Reshaping a nanobody against a ketosteroid isomerase homolog

The starting design is a nanobody of 115 residues, modelled against a ketosteroid isomerase homolog from Pseudomonadota. All structures and outcomes here are computed, not measured. Residues are numbered sequentially along each chain, without an antibody numbering scheme.

Target sequence: MNIEIIHLTSQWDKSVANCDSGSLAKDYIENVEVFDIGTQLVGCEKYKALWNSCFPYFGKSPKVSRRKVKLYAGNDLAFMHFYSKVSGSKIANPDEQPWCRTTVCFQKLSGEWFVVHEHVSMPIDFEKGVPALIMGEP

Starting nanobody: EVQLVESGGGLVQAGESLRLSCAASGSTLQILYMGWYRQPPGKQREGVAAISNSDRTYYAESVKGRFAISKANAKNTVYLQMNSLRPEDTAVYYCKVLFAYFLYWGQGTQVTVSS

Computed backbone of the complex, before any changes:
């Protein structure tokens, strides 16, 4: 288990809990590419803007929950995938909220690990054309 | 704060029509889909109809041909036109929306269909 990536992930969760988009993006490369559920974006400024638009809906001290975390790390490349959910004081019925599927890709640059790509998705029911929500324990 | 306001419920006779509306407010986030669920007396909540951001629609078999879902994007509002109502359509009807990552439910509106 790569201790540096675990620490980076823990610090990311703390930044979410503090609703601090600047700290949250500190380990992202400037031109990071993010594929999100409803959009795609390039760059730390757009990534911070996305999180700033979300924070008012979480409430105080939002918490990141993860399930089935898998980390694959080489010397200078790594990726991690999991099911994820954010909770907070303004999120009603937290047990009724769906899981997202998340992959985070890392590159070690000049001795330090950075996020170079993040992908967040929900599955689609092709016949109905709506999300096939992941409910309960994945 | 995100709020969902349902309206249009009431008491009607079998064969009549009702139009439900659900207005979503308090969010600038993209709505990924909107839908209607219902809870008949003494039964579990069940899906009725849904509409995606790309205007794809879904209907439960029990309501196909009788109900029509639509939306007004400028108003963040979803509608359920319910025609040829039957006593078994009696239920509390709930609006559900997906804003980015989160599901929100309305408070519900009662629809009662008498024979």
């Amino acid at each position: 288990m790569n201790i540096e990536i675990i620490h980076l992930t823990s610090q990311w969760d703390k930044s979410v809990a503090n609703c601090d988009s600047g700290s949250l993006a500190k380990d992202y490369i400037e031109n990071v590419e993010v594929f999100d559920i409803g959009t795609q974006l390039v760059g730390c400024e757009k990534y911070k803007a996305l999180w700033n638009s979300c924070f008012p809906y979480f409430g105080k001290s939002p918490k990141v929950s993860r399930r089935k975390v898998k980390l694959y790390a080489g010397n200078d490349l790594a990726f991690m995938h999991f099911y994820s959910k954010v909770s907070g004081s303004k999120i009603a019925n937290p047990d009724e909220q769906p899981w997202c599927r998340t992959t985070v890709c890392f590159q070690k640059l000049s001795g330090e690990w950075f996020v170079v790509h993040e992908h967040v998705s929900m599955p689609i029911d092709f016949e109905k054309g709506v999300p096939a929500l992941i409910m309960g324990e994945p | 704060e995100v709020q969902l306001v349902e309206s249009g419920g009431g008491l009607v006779q079998a064969g009549e029509s009702l139009r439900l509306s659900c207005a979503a407010s308090g969010s600038t986030l993209q709505i990924l889909y909107m839908g209607w669920y219902r809870q008949p007396p003494g039964k579990q909540r069940e899906g009725v109809a849904a509409i995606s951001n790309s205007d794809r629609t879904y209907y439960a078999e029990s309501v196909k041909g009788r109900f029509a879902i639509s939306k007004a994007n400028a108003k963040n509002t979803v509608y359920l036109q319910m025609n040829s109502l039957r006593p078994e359509d009696t239920a509390v009807y709930y609006c559900k929306v997906l804003f980015a990552y989160f599901l929100y439910w309305g408070q519900g509106t009662q629809v009662t269909v008498s024979s």

The nanobody uses all three of its binding loops. Its Gly26 to Leu29 stretch in CDR1, helped by framework Val2, gathers around the target's helical Tyr57. In CDR2, Arg56 and Tyr58 rest on the target loop at Gly129 and Lys128. In CDR3, Tyr101 hydrogen bonds to the target's Asp36, Phe102 lies against its Phe58, Val86, Ile91 and Gln97, and Leu103 makes a backbone hydrogen bond to Gln97 while packing on Pro98, Leu133 and Met135. Each mutant is made from the best design so far, the incumbent, and compared with it.

With Leu32 changed to Ile in CDR1, the binder is predicted to bind about as well as before. Leucine packs on the target's Ile37, whereas its isomer only brushes Ile37, Gly38 and Pro131. Moving the branch point apparently gains nothing here, and the starting design stays.

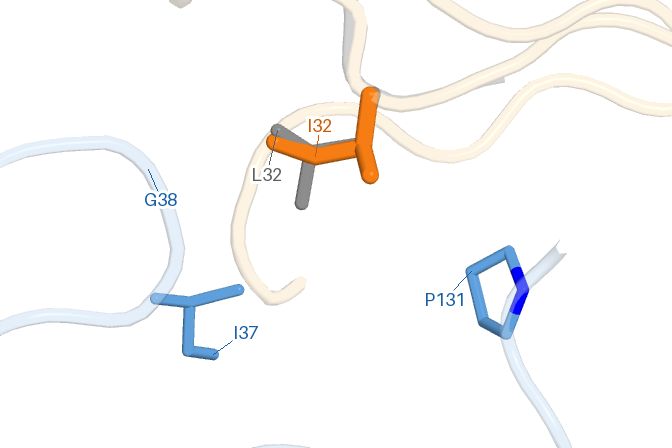
Leu32 to Ile near the target's Ile37, Gly38 and Pro131, with the old side chain gray, the new one orange and target residues blue. In every panel, a dashed line is a polar contact in that particular model; the text counts only contacts that most of the models share.

Grafting Gln30 to Glu and Arg56 to Ser onto the incumbent leaves its modelled grip about the same. Residue 30 grazes the target's Gly38 in either form, and serine gives up the arginine's contact with Gly129. That contact seems to matter little, and neither change is kept.

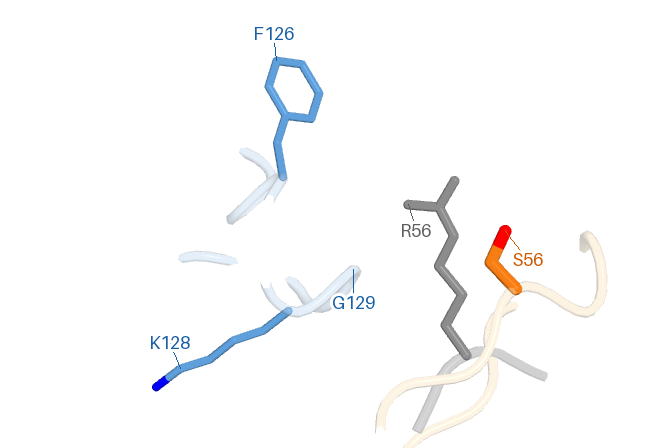
Arg56 to Ser beside the target's Phe126, Lys128 and Gly129.

Leu29 to Met together with Leu103 to Tyr looks like a downgrade in the calculation. The binder's Leu29 packs on the target's Ser53 and Tyr57, and its Leu103 on Pro98, Leu133 and Met135. The mutant cannot be placed with confidence, so there are no new contacts to compare and neither change can be singled out.

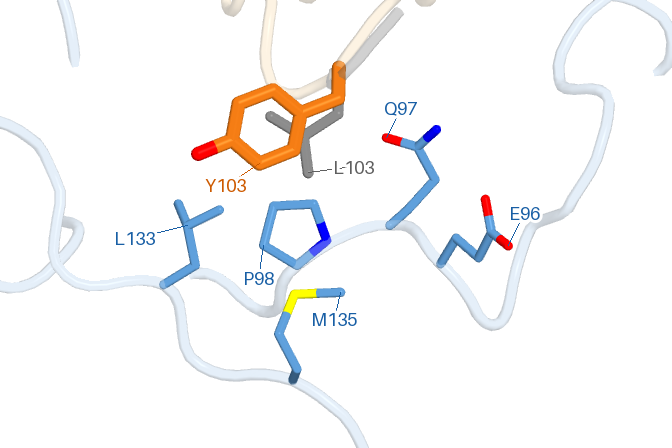
Leu103 to Tyr with the target's Glu96, Gln97, Pro98, Leu133 and Met135.

Pairing Arg56 to His with Leu103 to Phe pushes predicted binding downward. Again no reliable pose emerges. Both this mutant and the previous one put an aromatic ring at binder position 103, which hints that the site suits leucine better, although each carries a second change.

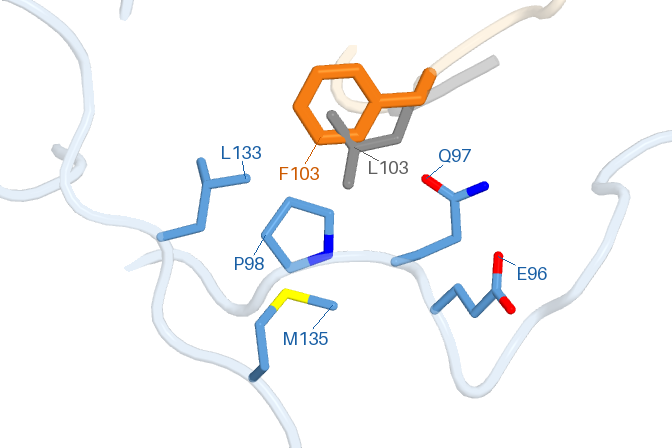
Leu103 to Phe with the target's Glu96, Gln97, Pro98, Leu133 and Met135.

The mutant with Tyr33 to Leu and Tyr101 to Leu is computed to bind more loosely than the incumbent. The original tyrosines pack on the target's Pro131 and hydrogen bond to its Asp36, respectively. A leucine side chain cannot donate that bond, which may contribute, but the new pose is too uncertain to tell.

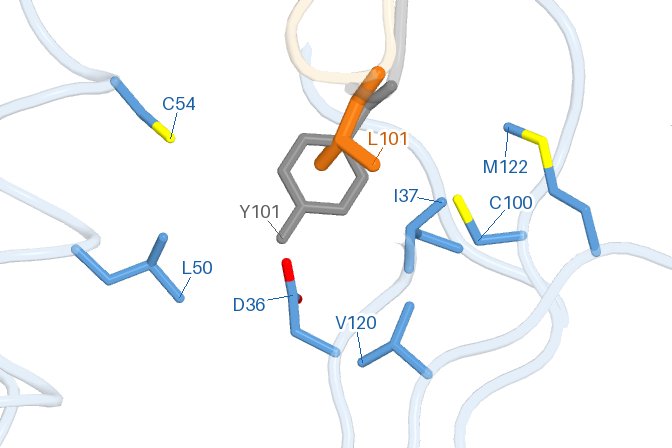
Tyr101 to Leu among the target's Asp36, Ile37, Leu50, Cys54, Cys100, Val120 and Met122.

Introducing Gly26 to Ser, Ser52 to Phe and Tyr101 to Val lowers the predicted affinity. In the incumbent, the Gly26 backbone bonds to the target's Tyr57, and Ser52 just reaches Gly129 and Val130. This mutant also lacks a dependable pose. Losing the donor to Asp36 is again a possible cause, but only one of several, and the starting design remains the incumbent.

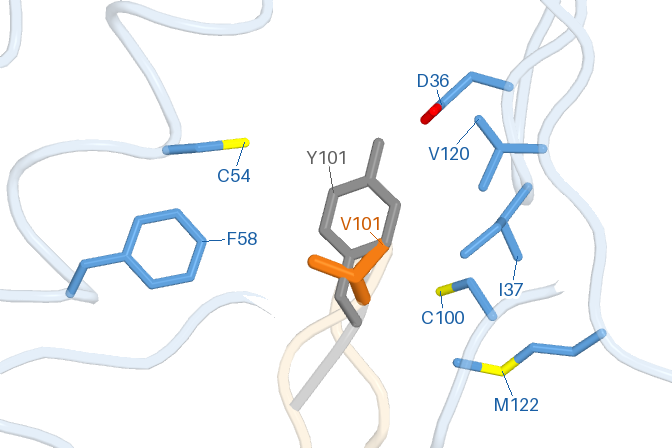
Tyr101 to Val among the target's Asp36, Ile37, Cys54, Phe58, Cys100, Val120 and Met122.

With Phe102 changed to Leu in CDR3, the binder is expected to bind better. Leucine keeps the contacts with the target's Phe58, Ile91 and Gln97 and exchanges Val86 for Tyr57, although the neighboring Leu103 slips off Pro98 and Met135. This change is made alone, so the gain belongs to it. A smaller, branched side chain probably fits more comfortably beside the target's aromatic rings. The mutant becomes the incumbent.

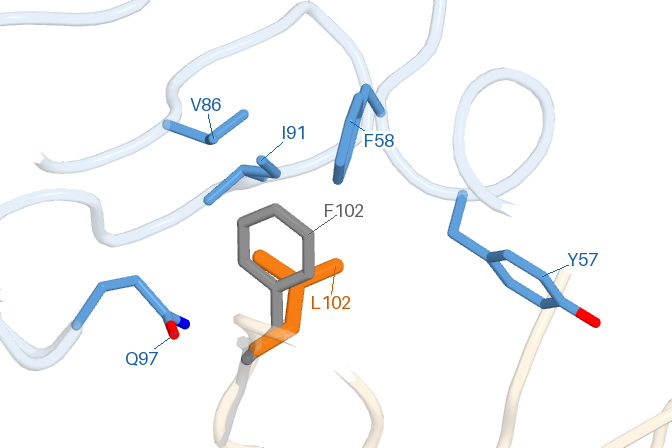
Phe102 to Leu with the target's Tyr57, Phe58, Val86, Ile91 and Gln97.

Adding Tyr58 to Glu and Phe99 to Val leaves the modelled grip essentially unchanged. Glutamate packs on the target's Lys128 as tyrosine does, without forming the salt bridge its charge might suggest. Valine takes over the phenylalanine's contact with the target's Tyr57. Neither ring appears essential, and the incumbent stays.

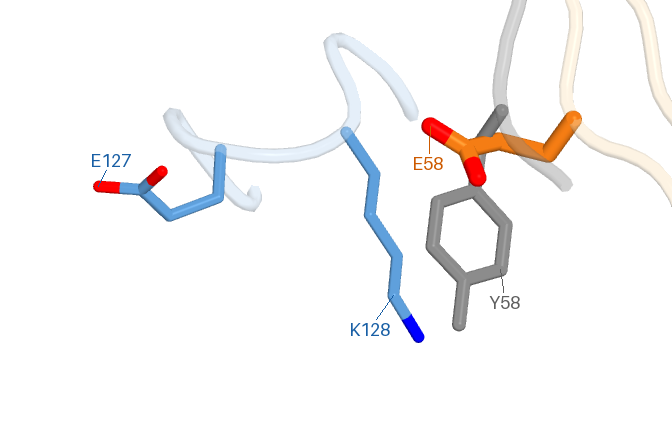
Tyr58 to Glu beside the target's Glu127 and Lys128.

Thr28 to Ile, Phe99 to Val and Leu102 back to Phe together look like a step down in predicted binding. Ile28 keeps the backbone bond to the target's Tyr57 and adds packing, but Val99 scarcely reaches that ring, and Phe102 holds only Phe58 and Ile91, losing Tyr57 and Gln97. The result agrees with a preference for leucine at 102, though the other changes may share the cost. The mutant is discarded.

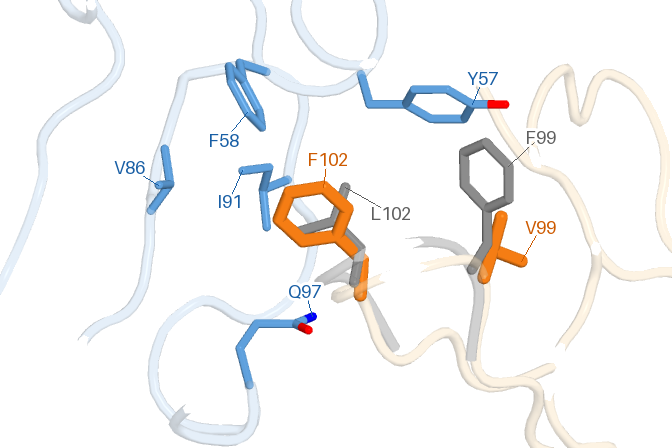
Leu102 to Phe and Phe99 to Val with the target's Tyr57, Phe58, Val86, Ile91 and Gln97.

Combining Arg56 to Tyr with Tyr101 to Arg moves computed binding little either way. Tyr56 packs on the target's Gly129, which arginine only grazes in the incumbent. Arg101 replaces the hydrogen bond to Asp36 with a salt bridge, keeps Ile37, and trades Cys54 for the target's Cys100 and Val120. Unlike leucine or valine, arginine offers the carboxylate a partner, which may be why it is tolerated. Neither change is kept.

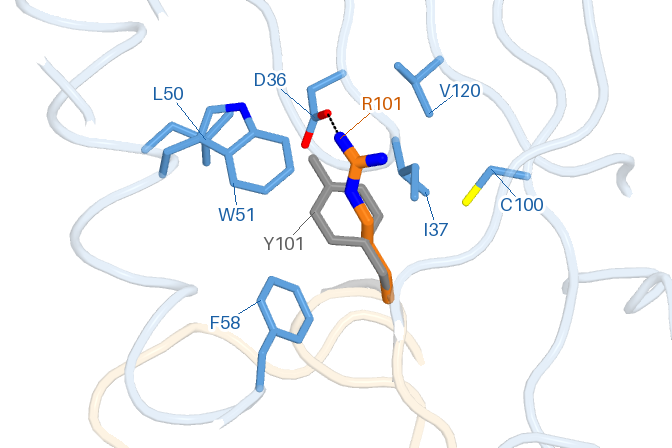
Tyr101 to Arg among the target's Asp36, Ile37, Leu50, Trp51, Phe58, Cys100 and Val120.

The mutant with Leu29 to Met, Tyr58 to Trp and Phe99 to Ala is predicted to bind more tightly than the incumbent. Leu29 has by now lost steady contact with the target, whereas Met29 packs on Cys54 and Tyr57 and bonds to Tyr57 through its backbone. Trp58 stays on the target's Lys128, and Ala99 withdraws from Tyr57. Removing the phenylalanine may make room for the flexible methionine, but the contributions cannot be separated. All three changes go forward.

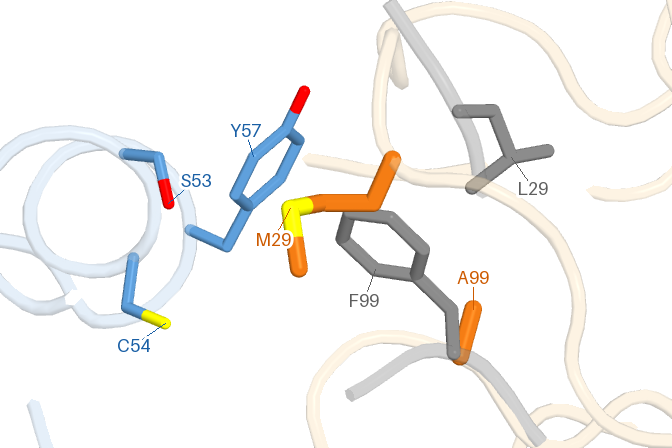
Leu29 to Met and Phe99 to Ala by the target's Ser53, Cys54 and Tyr57.

Introducing Ala50 to Leu and Leu103 to His keeps the predicted affinity about where it is. The binder's Leu50 packs on the target's Lys128 and Val130, where alanine hardly reaches. His103 retains the backbone bond to Gln97, adds a hydrogen bond to the Glu96 backbone and packs more widely, while the binder's Leu98 leaves Met122. The added contacts bring no net benefit, and the incumbent stays.

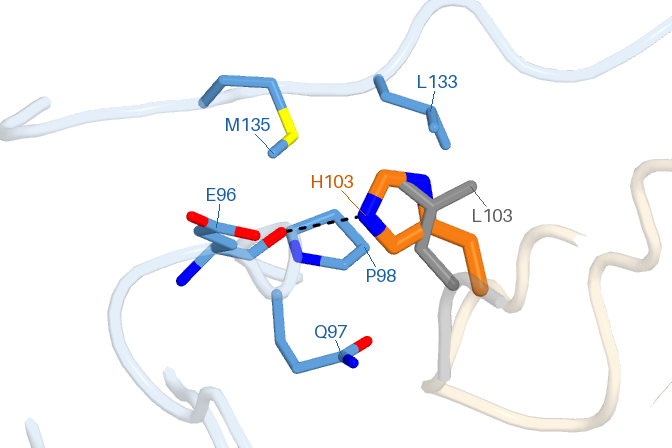
Leu103 to His with the target's Glu96, Gln97, Pro98, Leu133 and Met135.

With Ala50 changed to Val and Ala100 to Trp, the binder is expected to bind better. Val50 turns a glancing touch on the target's Val130 into packing. Ala100 only skims the target's Phe58, but the tryptophan hydrogen bonds to Asp36 and lies across Ile37, Gly38 and Thr39. The binder's Trp58 also gains a hydrogen bond to Glu127, though a few contacts elsewhere lapse. Both changes plausibly fill space that alanine leaves empty, and the pair is carried forward.

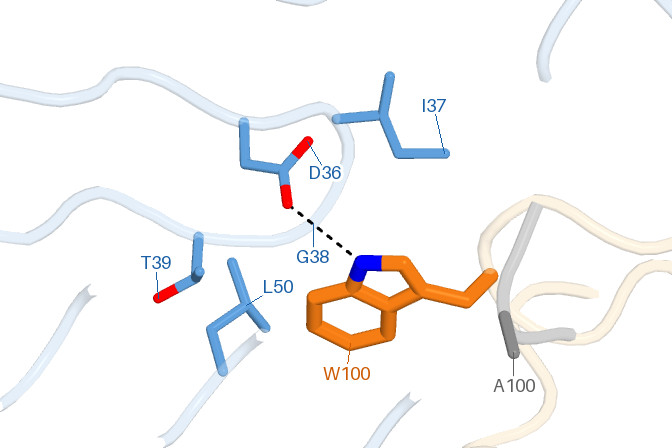
Ala100 to Trp with the target's Asp36, Ile37, Gly38, Thr39 and Leu50.

Grafting Leu103 to His alone onto this incumbent greatly loosens its modelled grip. Histidine keeps the leucine's contacts and again bonds to the target's Glu96 backbone, so the local contacts do not explain the loss. Farther away, the binder's Trp100 shifts from Ile37, Gly38 and Thr39 toward Asp36 and Trp51. Since histidine was tolerated in the earlier pair, its cost seems to depend on the rest of the binder. Leu103 is retained.

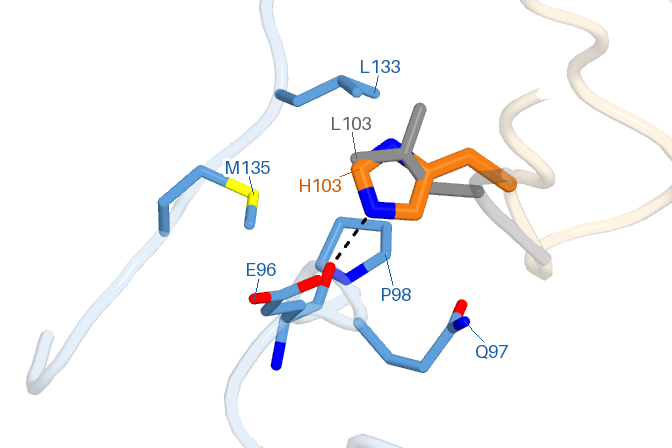
Leu103 to His among the target's Glu96, Gln97, Pro98, Leu133 and Met135.

Ser27 to Arg, Val50 to Pro and Leu103 to Ile together come out of the calculation as a downgrade. Arg27 gains a backbone bond to the target's Tyr57, Pro50 still packs on Val130, and Ile103 reproduces the leucine's contacts, while Trp100 loses Gly38 and Thr39. These contacts offer no clear cause. Proline might strain the binder's own strand, but no change is isolated, and none is kept.

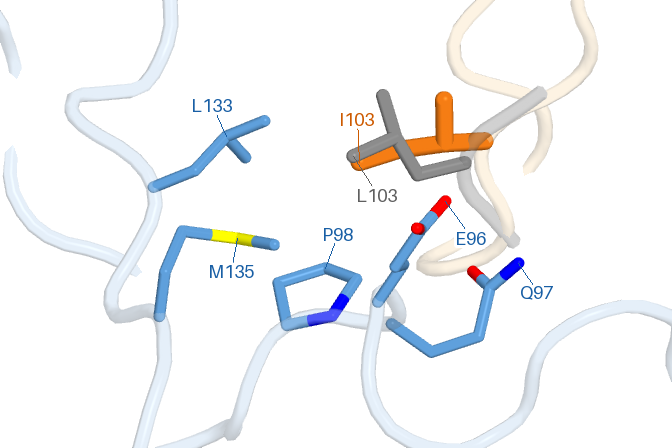
Leu103 to Ile with the target's Glu96, Gln97, Pro98, Leu133 and Met135.

Making Thr28 to Tyr, Met29 to Leu and Trp100 to Ser has no clear effect on predicted binding. Tyr28 forms a backbone bond to the target's Tyr57, and Leu29 packs on Cys54 and Tyr57 just as methionine does. Ser100 loses the bond to Asp36 and only brushes Ile37 and Cys54, while the binder's Leu98 regains Met122. Either the tryptophan contributes less than its contacts suggest or the other changes compensate. The incumbent stays.

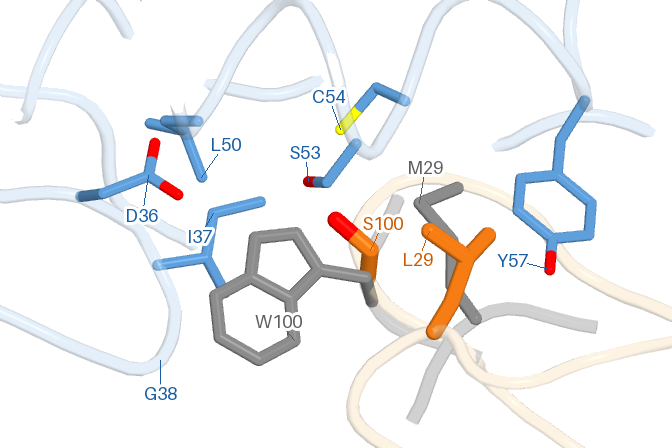
Trp100 to Ser and Met29 to Leu with the target's Asp36, Ile37, Gly38, Leu50, Ser53, Cys54 and Tyr57.

The mutant with Leu32 to Ile and Tyr101 to Arg is computed to bind more tightly than the incumbent. Ile32 packs on the target's Ile37 and Pro131, where leucine only grazes Ile37. Arg101 turns the hydrogen bond to Asp36 into a salt bridge and packs on the target's Cys100 and Val120. The binder's Gln30 now bonds to the Gly38 backbone, and its Trp100 moves off Ile37, Gly38 and Thr39. Each change appeared earlier in a neutral mutant, so the gain may depend on their pairing or on the remodelled loops around them. Both are kept.

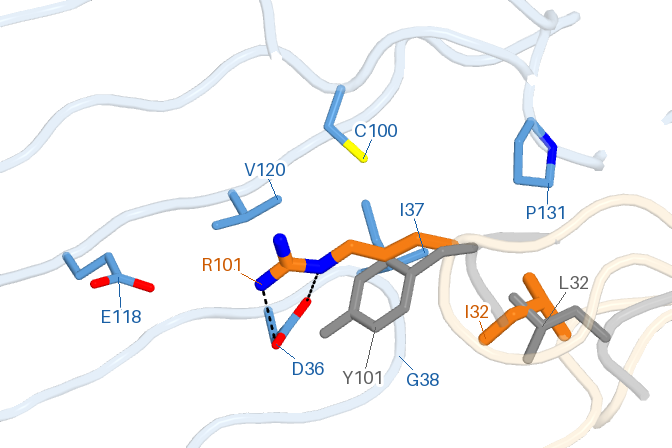
Tyr101 to Arg and Leu32 to Ile with the target's Asp36, Ile37, Gly38, Cys100, Glu118, Val120 and Pro131.

This mutant is the best design overall, with a confidently modelled interface and far better predicted binding than the start. It differs from the starting design at Met29, Ile32, Val50, Trp58, Ala99, Trp100, Arg101 and Leu102.

Final nanobody: EVQLVESGGGLVQAGESLRLSCAASGSTMQIIYMGWYRQPPGKQREGVAVISNSDRTWYAESVKGRFAISKANAKNTVYLQMNSLRPEDTAVYYCKVLAWRLLYWGQGTQVTVSS

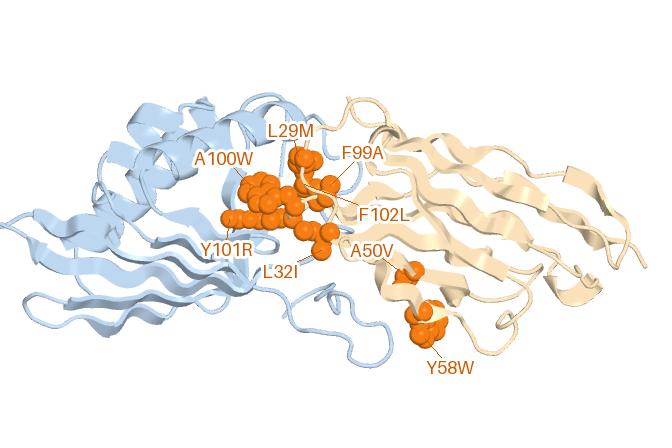
The whole final complex, with the target pale blue, the binder pale orange and side chains that differ from the start as orange spheres.

Against this target, the predictions favor a CDR3 that combines a partner for Asp36 with aliphatic packing. Binder position 101 does best with a long side chain able to bond to that carboxylate, tyrosine or, in the final setting, arginine. Trp100 offers a second donor and packs on the target's Trp51, Cys54 and Phe58, though it may be replaceable. The clearest preferences are for leucine over phenylalanine at 102, against the target's Phe58 and Ile91, and for leucine at 103, against Pro98 and Leu133.

Around this core, the models favor CDR1 backbone bonds to the target's Tyr57, with methionine or leucine at binder position 29 and a small residue at 99. Hydrophobic side chains at 32 and 50 meet the target's Ile37, Pro131 and Val130, and Trp58 lies along its Glu127 and Lys128, although these choices improved the prediction only in combination. The predictions argue against leucine or valine at 101 and against replacing Leu103, especially with histidine in the later design, even where a substitute appears to add contacts.